The target is the ATP-dependent helicase HrpB from Actinomycetes, possibly a single domain of it.

Target sequence: MIRTDALDQLPVRTAVPALERALDDRGVAVLCAPPGTGKTTLVPLVLAGLAGGGPVRRVVVAEPRRIAARAAARRMAWLIGEQAGGRVGFTVRGERVVGPRTVVEVVTTGVLLQRLQRDQELAGVDAVIIDECHERHLDADTVAAFLLGVREAIRPDLRLVAASATTDAEGWARLLGDAPVVAAQGVSHPVEVVWPRPPGRCGRRTGCGSIRRC

Starting minibinder: MEFLFGLVEVMKNITPEGLRRLFETLREFLGRFADLDEDENAADVEFRRFRDSEEFLDAFRRAMR

All structures and binding outcomes described here are computed predictions, and none comes from an experiment.

## Design 1: E38D

The binder's E38 sits in a loop and forms a salt bridge with the target's R66. The swap E38D shortens it by one carbon. Predicted binding is about the same. D38 keeps the salt bridge, which suggests that either acid can reach this arginine. The starting design remains the parent sequence.

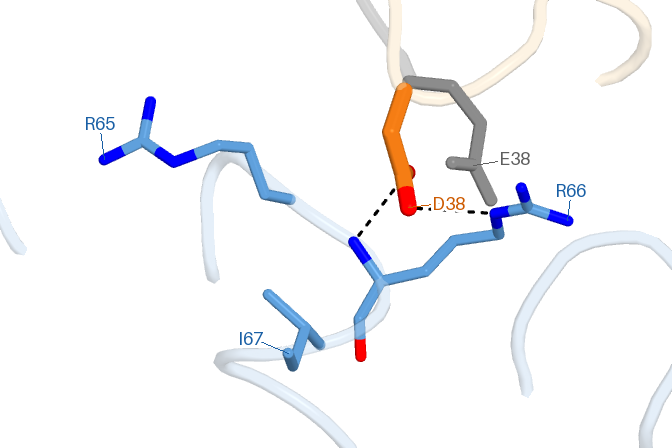
E38D beside the target's R65, R66 and I67, with the old side chain in gray, the new one in orange and target residues in blue. Throughout, dashed lines are the polar contacts of just the one model drawn; only those that persist from model to model count as bonds in the text.

## Design 2: F5Y and F23D

In the binder's first helix, F5 rests against the target's R174, and in its second, F23 lies against target residues L116, Q120 and F146. With F5Y and F23D together, the design is predicted to bind worse. It cannot be placed on the target with confidence, so its contacts are unknown. Putting a small, charged aspartate among largely nonpolar neighbors is a plausible cause, although the effect of F5Y cannot be separated out. Neither swap is kept.

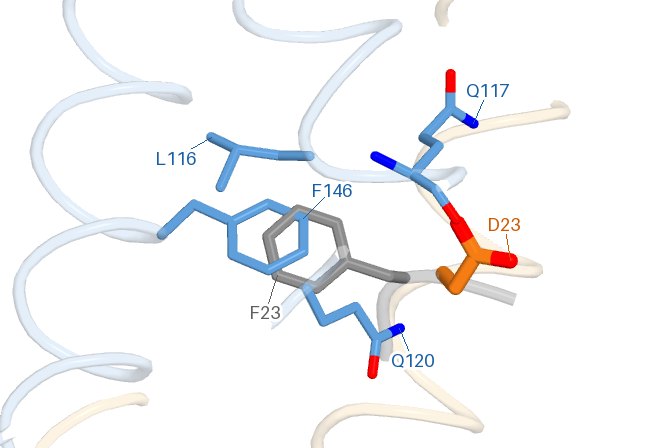
F23D with the target's L116, Q117, Q120 and F146.

## Design 3: A34D and F47E

A34D changes a binder loop residue that touches the target's Q114. F47E changes a third-helix residue lying against the target's L138 and T142. Predicted binding is much stronger, and this design becomes the parent sequence.

The new side chains themselves do little at the interface: D34 only grazes the target's R93 and Q114, and E47 has no lasting contact. Instead the binder settles into a different position. Its M1 reaches the target's R136 and its F3 meets L138 and D141, while its D44 no longer sits near the like-charged D139. Binder residues F5 and R27 lose their hold on the target's R174 and Q117. The gain may come from this rearrangement, and neither swap can be credited alone.

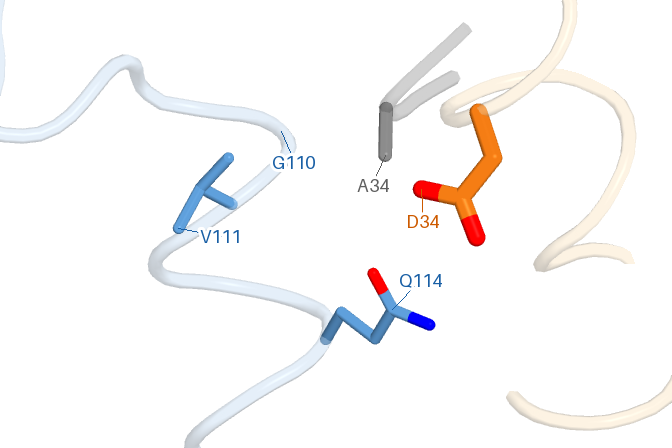
A34D near the target's G110, V111 and Q114.

## Design 4: F56Y

F56, in the binder's third helix, touches the target's L138, and F56Y adds a hydroxyl to its ring. The swap is predicted to weaken binding. Y56 makes no consistent contact with the target, and binder residues L7 and L19 lose the target's F146 and A153, although binder D34 gains a salt bridge to R93. The more polar ring may fit less well beside a leucine. F56 stays.

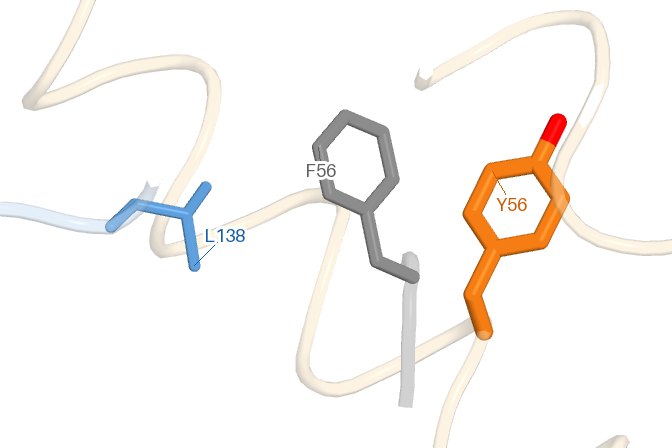
F56Y next to the target's L138.

## Design 5: N13R

N13 lies in the loop between the binder's first two helices, where a backbone hydrogen bond links it to the target's E152. N13R places a positive charge near that acid. The design ranks far worse and is set aside. R13 only brushes E152, with no salt bridge, and the backbone bond is gone. Binder residues F3, L7 and F23 also lose the target's D141, F146 and V150, respectively. The loop's backbone geometry probably matters more here than a complementary charge.

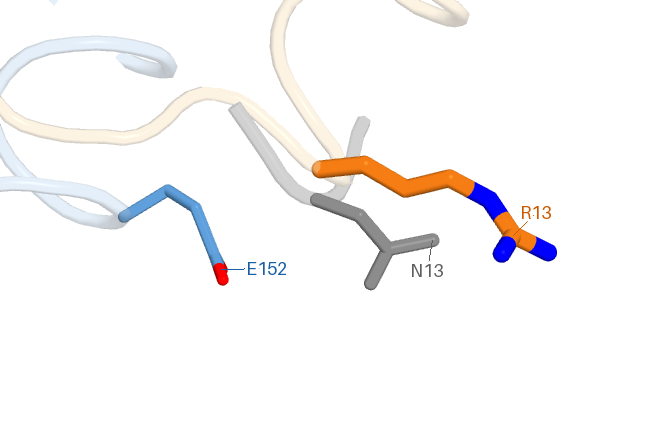
N13R beside the target's E152.

## Design 6: D39G and F56Y

The binder's loop residue D39 makes only glancing contact with the target's R66, while F56 lies against the target's L138. Combining D39G with F56Y gives weaker predicted binding. G39 has no persistent contact. This time Y56 forms a hydrogen bond to the target's T142, but binder L7 again loses the target's F146. Since F56Y also ranks worse alone, the tyrosine is a likely contributor even when its hydroxyl finds a partner. The parent sequence is unchanged.

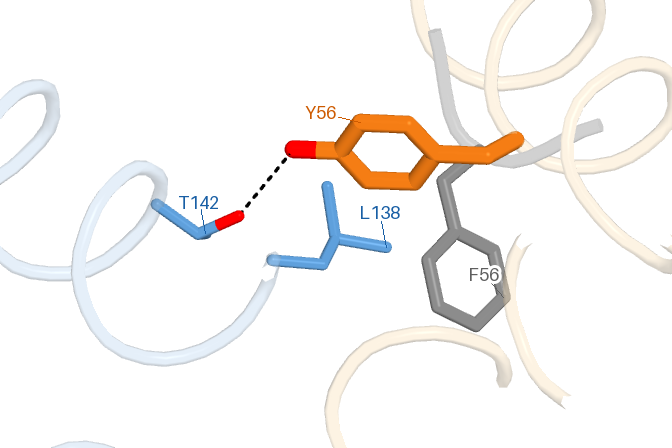
F56Y with the target's L138 and T142.

## Design 7: L4R and M11W

Both swaps fall in the binder's first helix. L4R replaces a leucine nestled against the target's D141, W172 and L175, and M11W enlarges a methionine covering the target's A145, F146 and G149. The pair is predicted to bind worse and is dropped.

R4 forms a salt bridge with the target's D141, hydrogen-bonds to the backbone of R136 and touches L138, but it leaves W172 and L175. W11 keeps the methionine's partners, and the binder as a whole moves. The new polar bonds may not repay the lost nonpolar contact, or the bulky tryptophan may displace the helix.

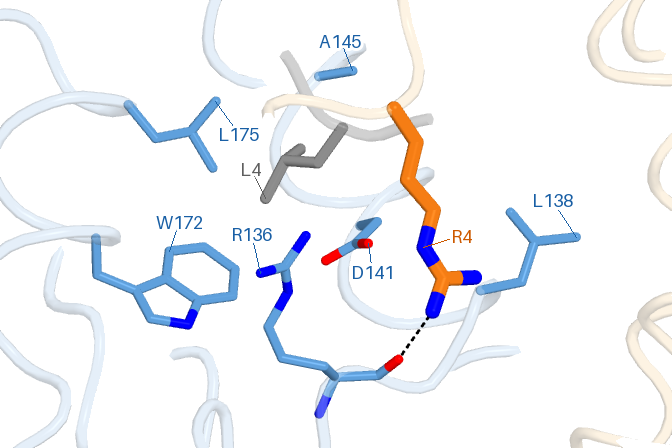
L4R among the target's R136, L138, D141, A145, W172 and L175.

## Design 8: L30I

L30, in the binder's second helix, rests against the target's Q114 and Q117. L30I moves the side chain's branch closer to the backbone. Predicted binding is weaker, so leucine stays. I30 touches the target's L113, Q117 and F146, but binder residues L7 and L26 lose F146, and binder F23 loses V150. Isoleucine's shape may unsettle the way neighboring side chains share this surface.

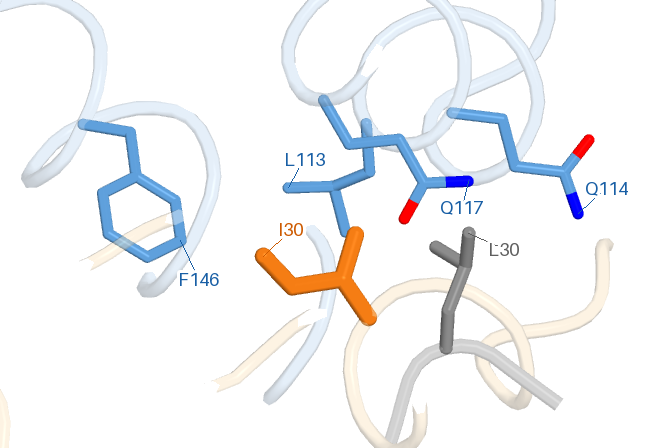
L30I with the target's L113, Q114, Q117 and F146.

## Design 9: L19K and R27E

In the binder's second helix, L19 covers a nonpolar patch formed by the target's G149, V150, A153 and I154, while R27 just reaches the target's Q117. With L19K and R27E, the design is predicted to bind far worse and is discarded. The binder is repositioned, and K19 abandons the patch, making only faint contact with the target's Q120. E27 does gain a hydrogen bond to Q117. A charge where the leucine sat is the likelier problem, though the swaps are not tested separately.

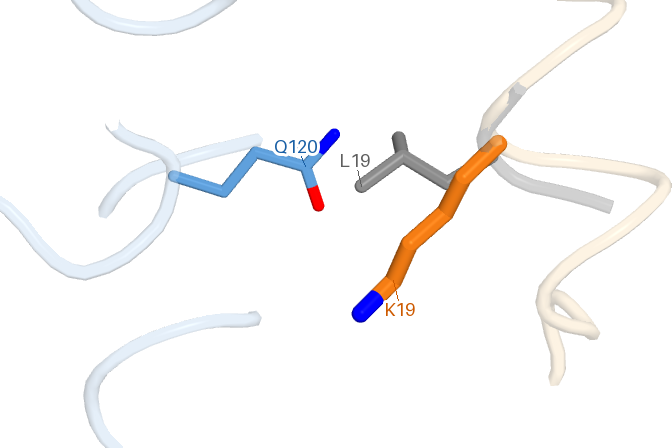
L19K and the target's Q120, with the old binder superimposed on the new pose.

## Design 10: L19W and R20E

L19W puts a large aromatic ring in place of the binder leucine that covers the target's G149, V150, A153 and I154. R20E reverses the charge of its neighbor, which lightly touches the target's Q120. This design ranks worse and is not carried forward.

W19 holds most of the patch but loses A153, and E20 makes no regular contact. Binder residues V8 and M11 part from the target's L148 and G149, and the backbone bond between binder N13 and target E152 disappears. Tryptophan may be too large for the space, although R20E could also contribute.

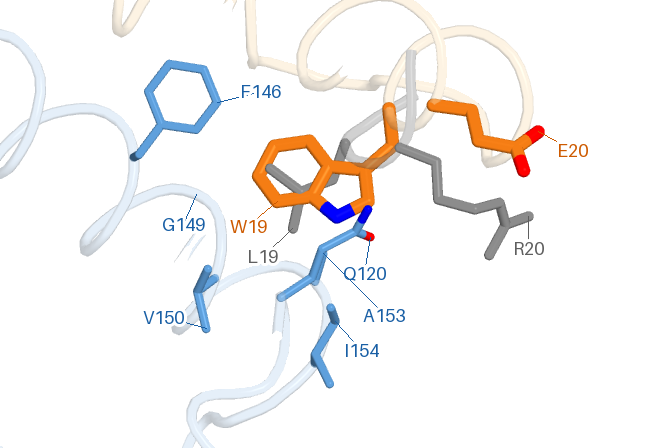
L19W and R20E with the target's Q120, F146, G149, V150, A153 and I154.

## Design 11: I14W and E46Q

The binder's loop residue I14 sits against the target's G149 and E152, and its third-helix E46 touches the target's H137. Together, I14W and E46Q are predicted to weaken binding. Q46 keeps H137 and adds a hydrogen bond to the backbone of the target's L138. W14, however, moves over to the target's A153, binder residues M11 and P16 lose G149 and A153, and the backbone bond to E152 breaks. Crowding around the loop is a reasonable explanation, though the pairing leaves it unproven. Both swaps are dropped.

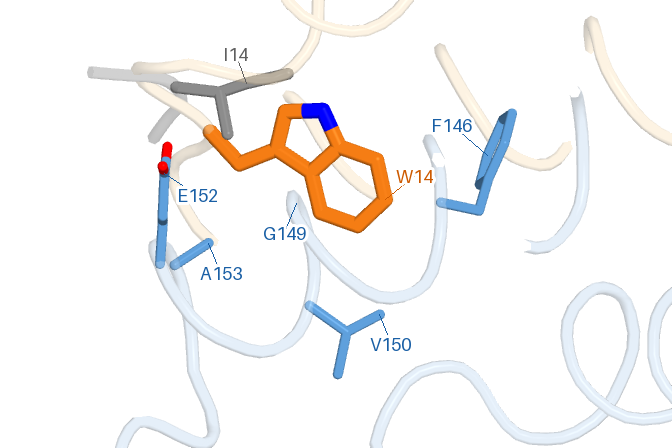
I14W near the target's F146, G149, V150, E152 and A153.

## Design 12: N13G and D34G

N13G and D34G remove side chains from two binder loops. N13 has the backbone hydrogen bond to the target's E152, and D34 skims the target's R93 and Q114. Predicted binding is stronger, making this the new parent sequence.

G13 preserves the backbone bond, while G34 has no stable contact in this model. Elsewhere, binder F3 gains the target's T142 and binder R27 returns to Q117. Glycine allows backbone angles that other residues resist, so one or both loops may settle more easily. The aspartate introduced in design 3 is evidently dispensable in this setting.

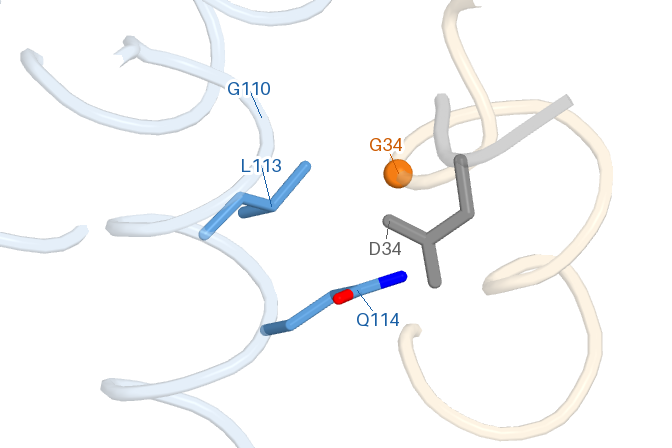
D34G near the target's G110, L113 and Q114.

## Design 13: R27I and D37E

R27I replaces the binder arginine lying along the target's Q117, and D37E lengthens a loop residue with no consistent target contact. The result ranks much worse, and the parent sequence stands. I27 touches the target's L113 instead, while E37 reaches R93 and hydrogen-bonds to T108. Meanwhile, binder F3 loses the target's D141 and T142, and binder I14 loses G149. The new contacts may pull the binder away from a better fit, but either swap could be responsible.

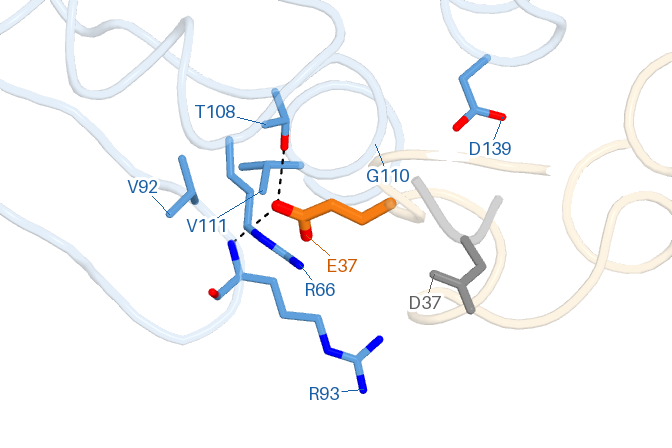
D37E with the target's R66, V92, R93, T108, G110, V111 and D139, showing the old binder overlaid on the new pose.

## Design 14: F3Y

Near the start of the binder's first helix, F3 lies against the target's L138, D141 and T142. F3Y adds a hydroxyl to the ring. The design is predicted to bind better and becomes the parent sequence. Y3 retains these neighbors and forms a hydrogen bond to T142. The likely advantage is that, unlike the same swap at position 56, it adds a polar bond without costing contacts elsewhere.

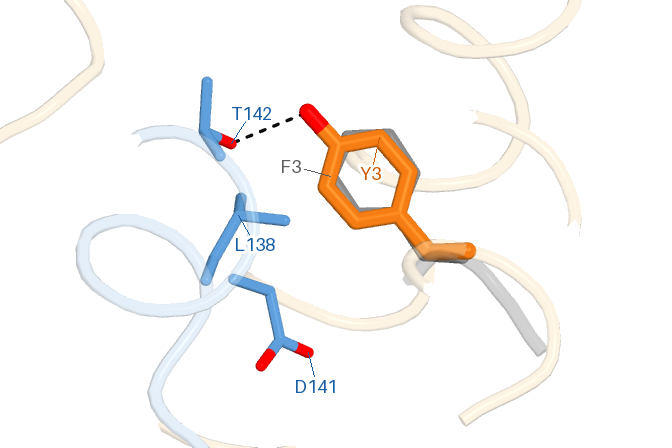
F3Y with the target's L138, D141 and T142.

## Design 15: L30M

The binder's L30 now touches the target's L113, Q114 and Q117. L30M substitutes a flexible, unbranched side chain. Predicted binding is essentially unchanged, and leucine is retained. M30 keeps L113 and Q114 but loses Q117, while binder M1 gains the target's R136. Methionine may adapt to this site more readily than isoleucine does in design 8.

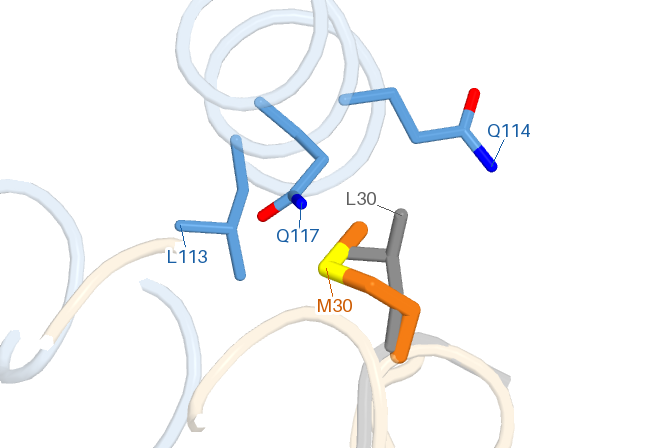
L30M with the target's L113, Q114 and Q117.

## What the target favors

The best design overall is design 14, which carries F3Y, N13G, A34G and F47E relative to the start. It is predicted to bind far better than the starting minibinder, with a confidently modelled interface.

Final sequence: MEYLFGLVEVMKGITPEGLRRLFETLREFLGRFGDLDEDENAADVEERRFRDSEEFLDAFRRAMR

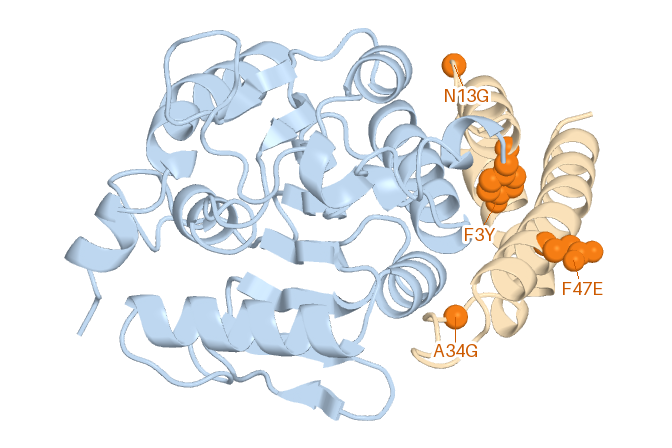
The final complex, with the target in pale blue, the binder in pale orange and side chains that differ from the start as orange spheres.

The predictions favor a largely nonpolar binder face laid along the target helix running from D141 to I154. Binder residues L4 and V8 reach the target's L175, while L7, M11, L22, F23, L26 and F60 gather around its F146. Binder I14, P16 and L19 cover the stretch from G149 to I154, where moderately sized nonpolar side chains appear to suit best. Leucine or methionine at binder position 30 serves the target's L113 and Q114, and phenylalanine is preferred to tyrosine at position 56, beside L138.

The favored polar features are tyrosine at binder position 3, bonded to the target's T142, and a loop at position 13 that keeps its backbone bond to E152. Glycine is accommodated at both 13 and 34, and in the final model G34 makes a backbone hydrogen bond to the target's D139.

The predictions argue against arginine at binder position 13 and isoleucine at 30. Less certainly, because these swaps come in pairs, they disfavor charges at 4, 19 and 23, tryptophan at 11, 14 and 19, and replacing R27. Designs that gain a salt bridge or hydrogen bond while giving up established nonpolar contacts repeatedly rank worse.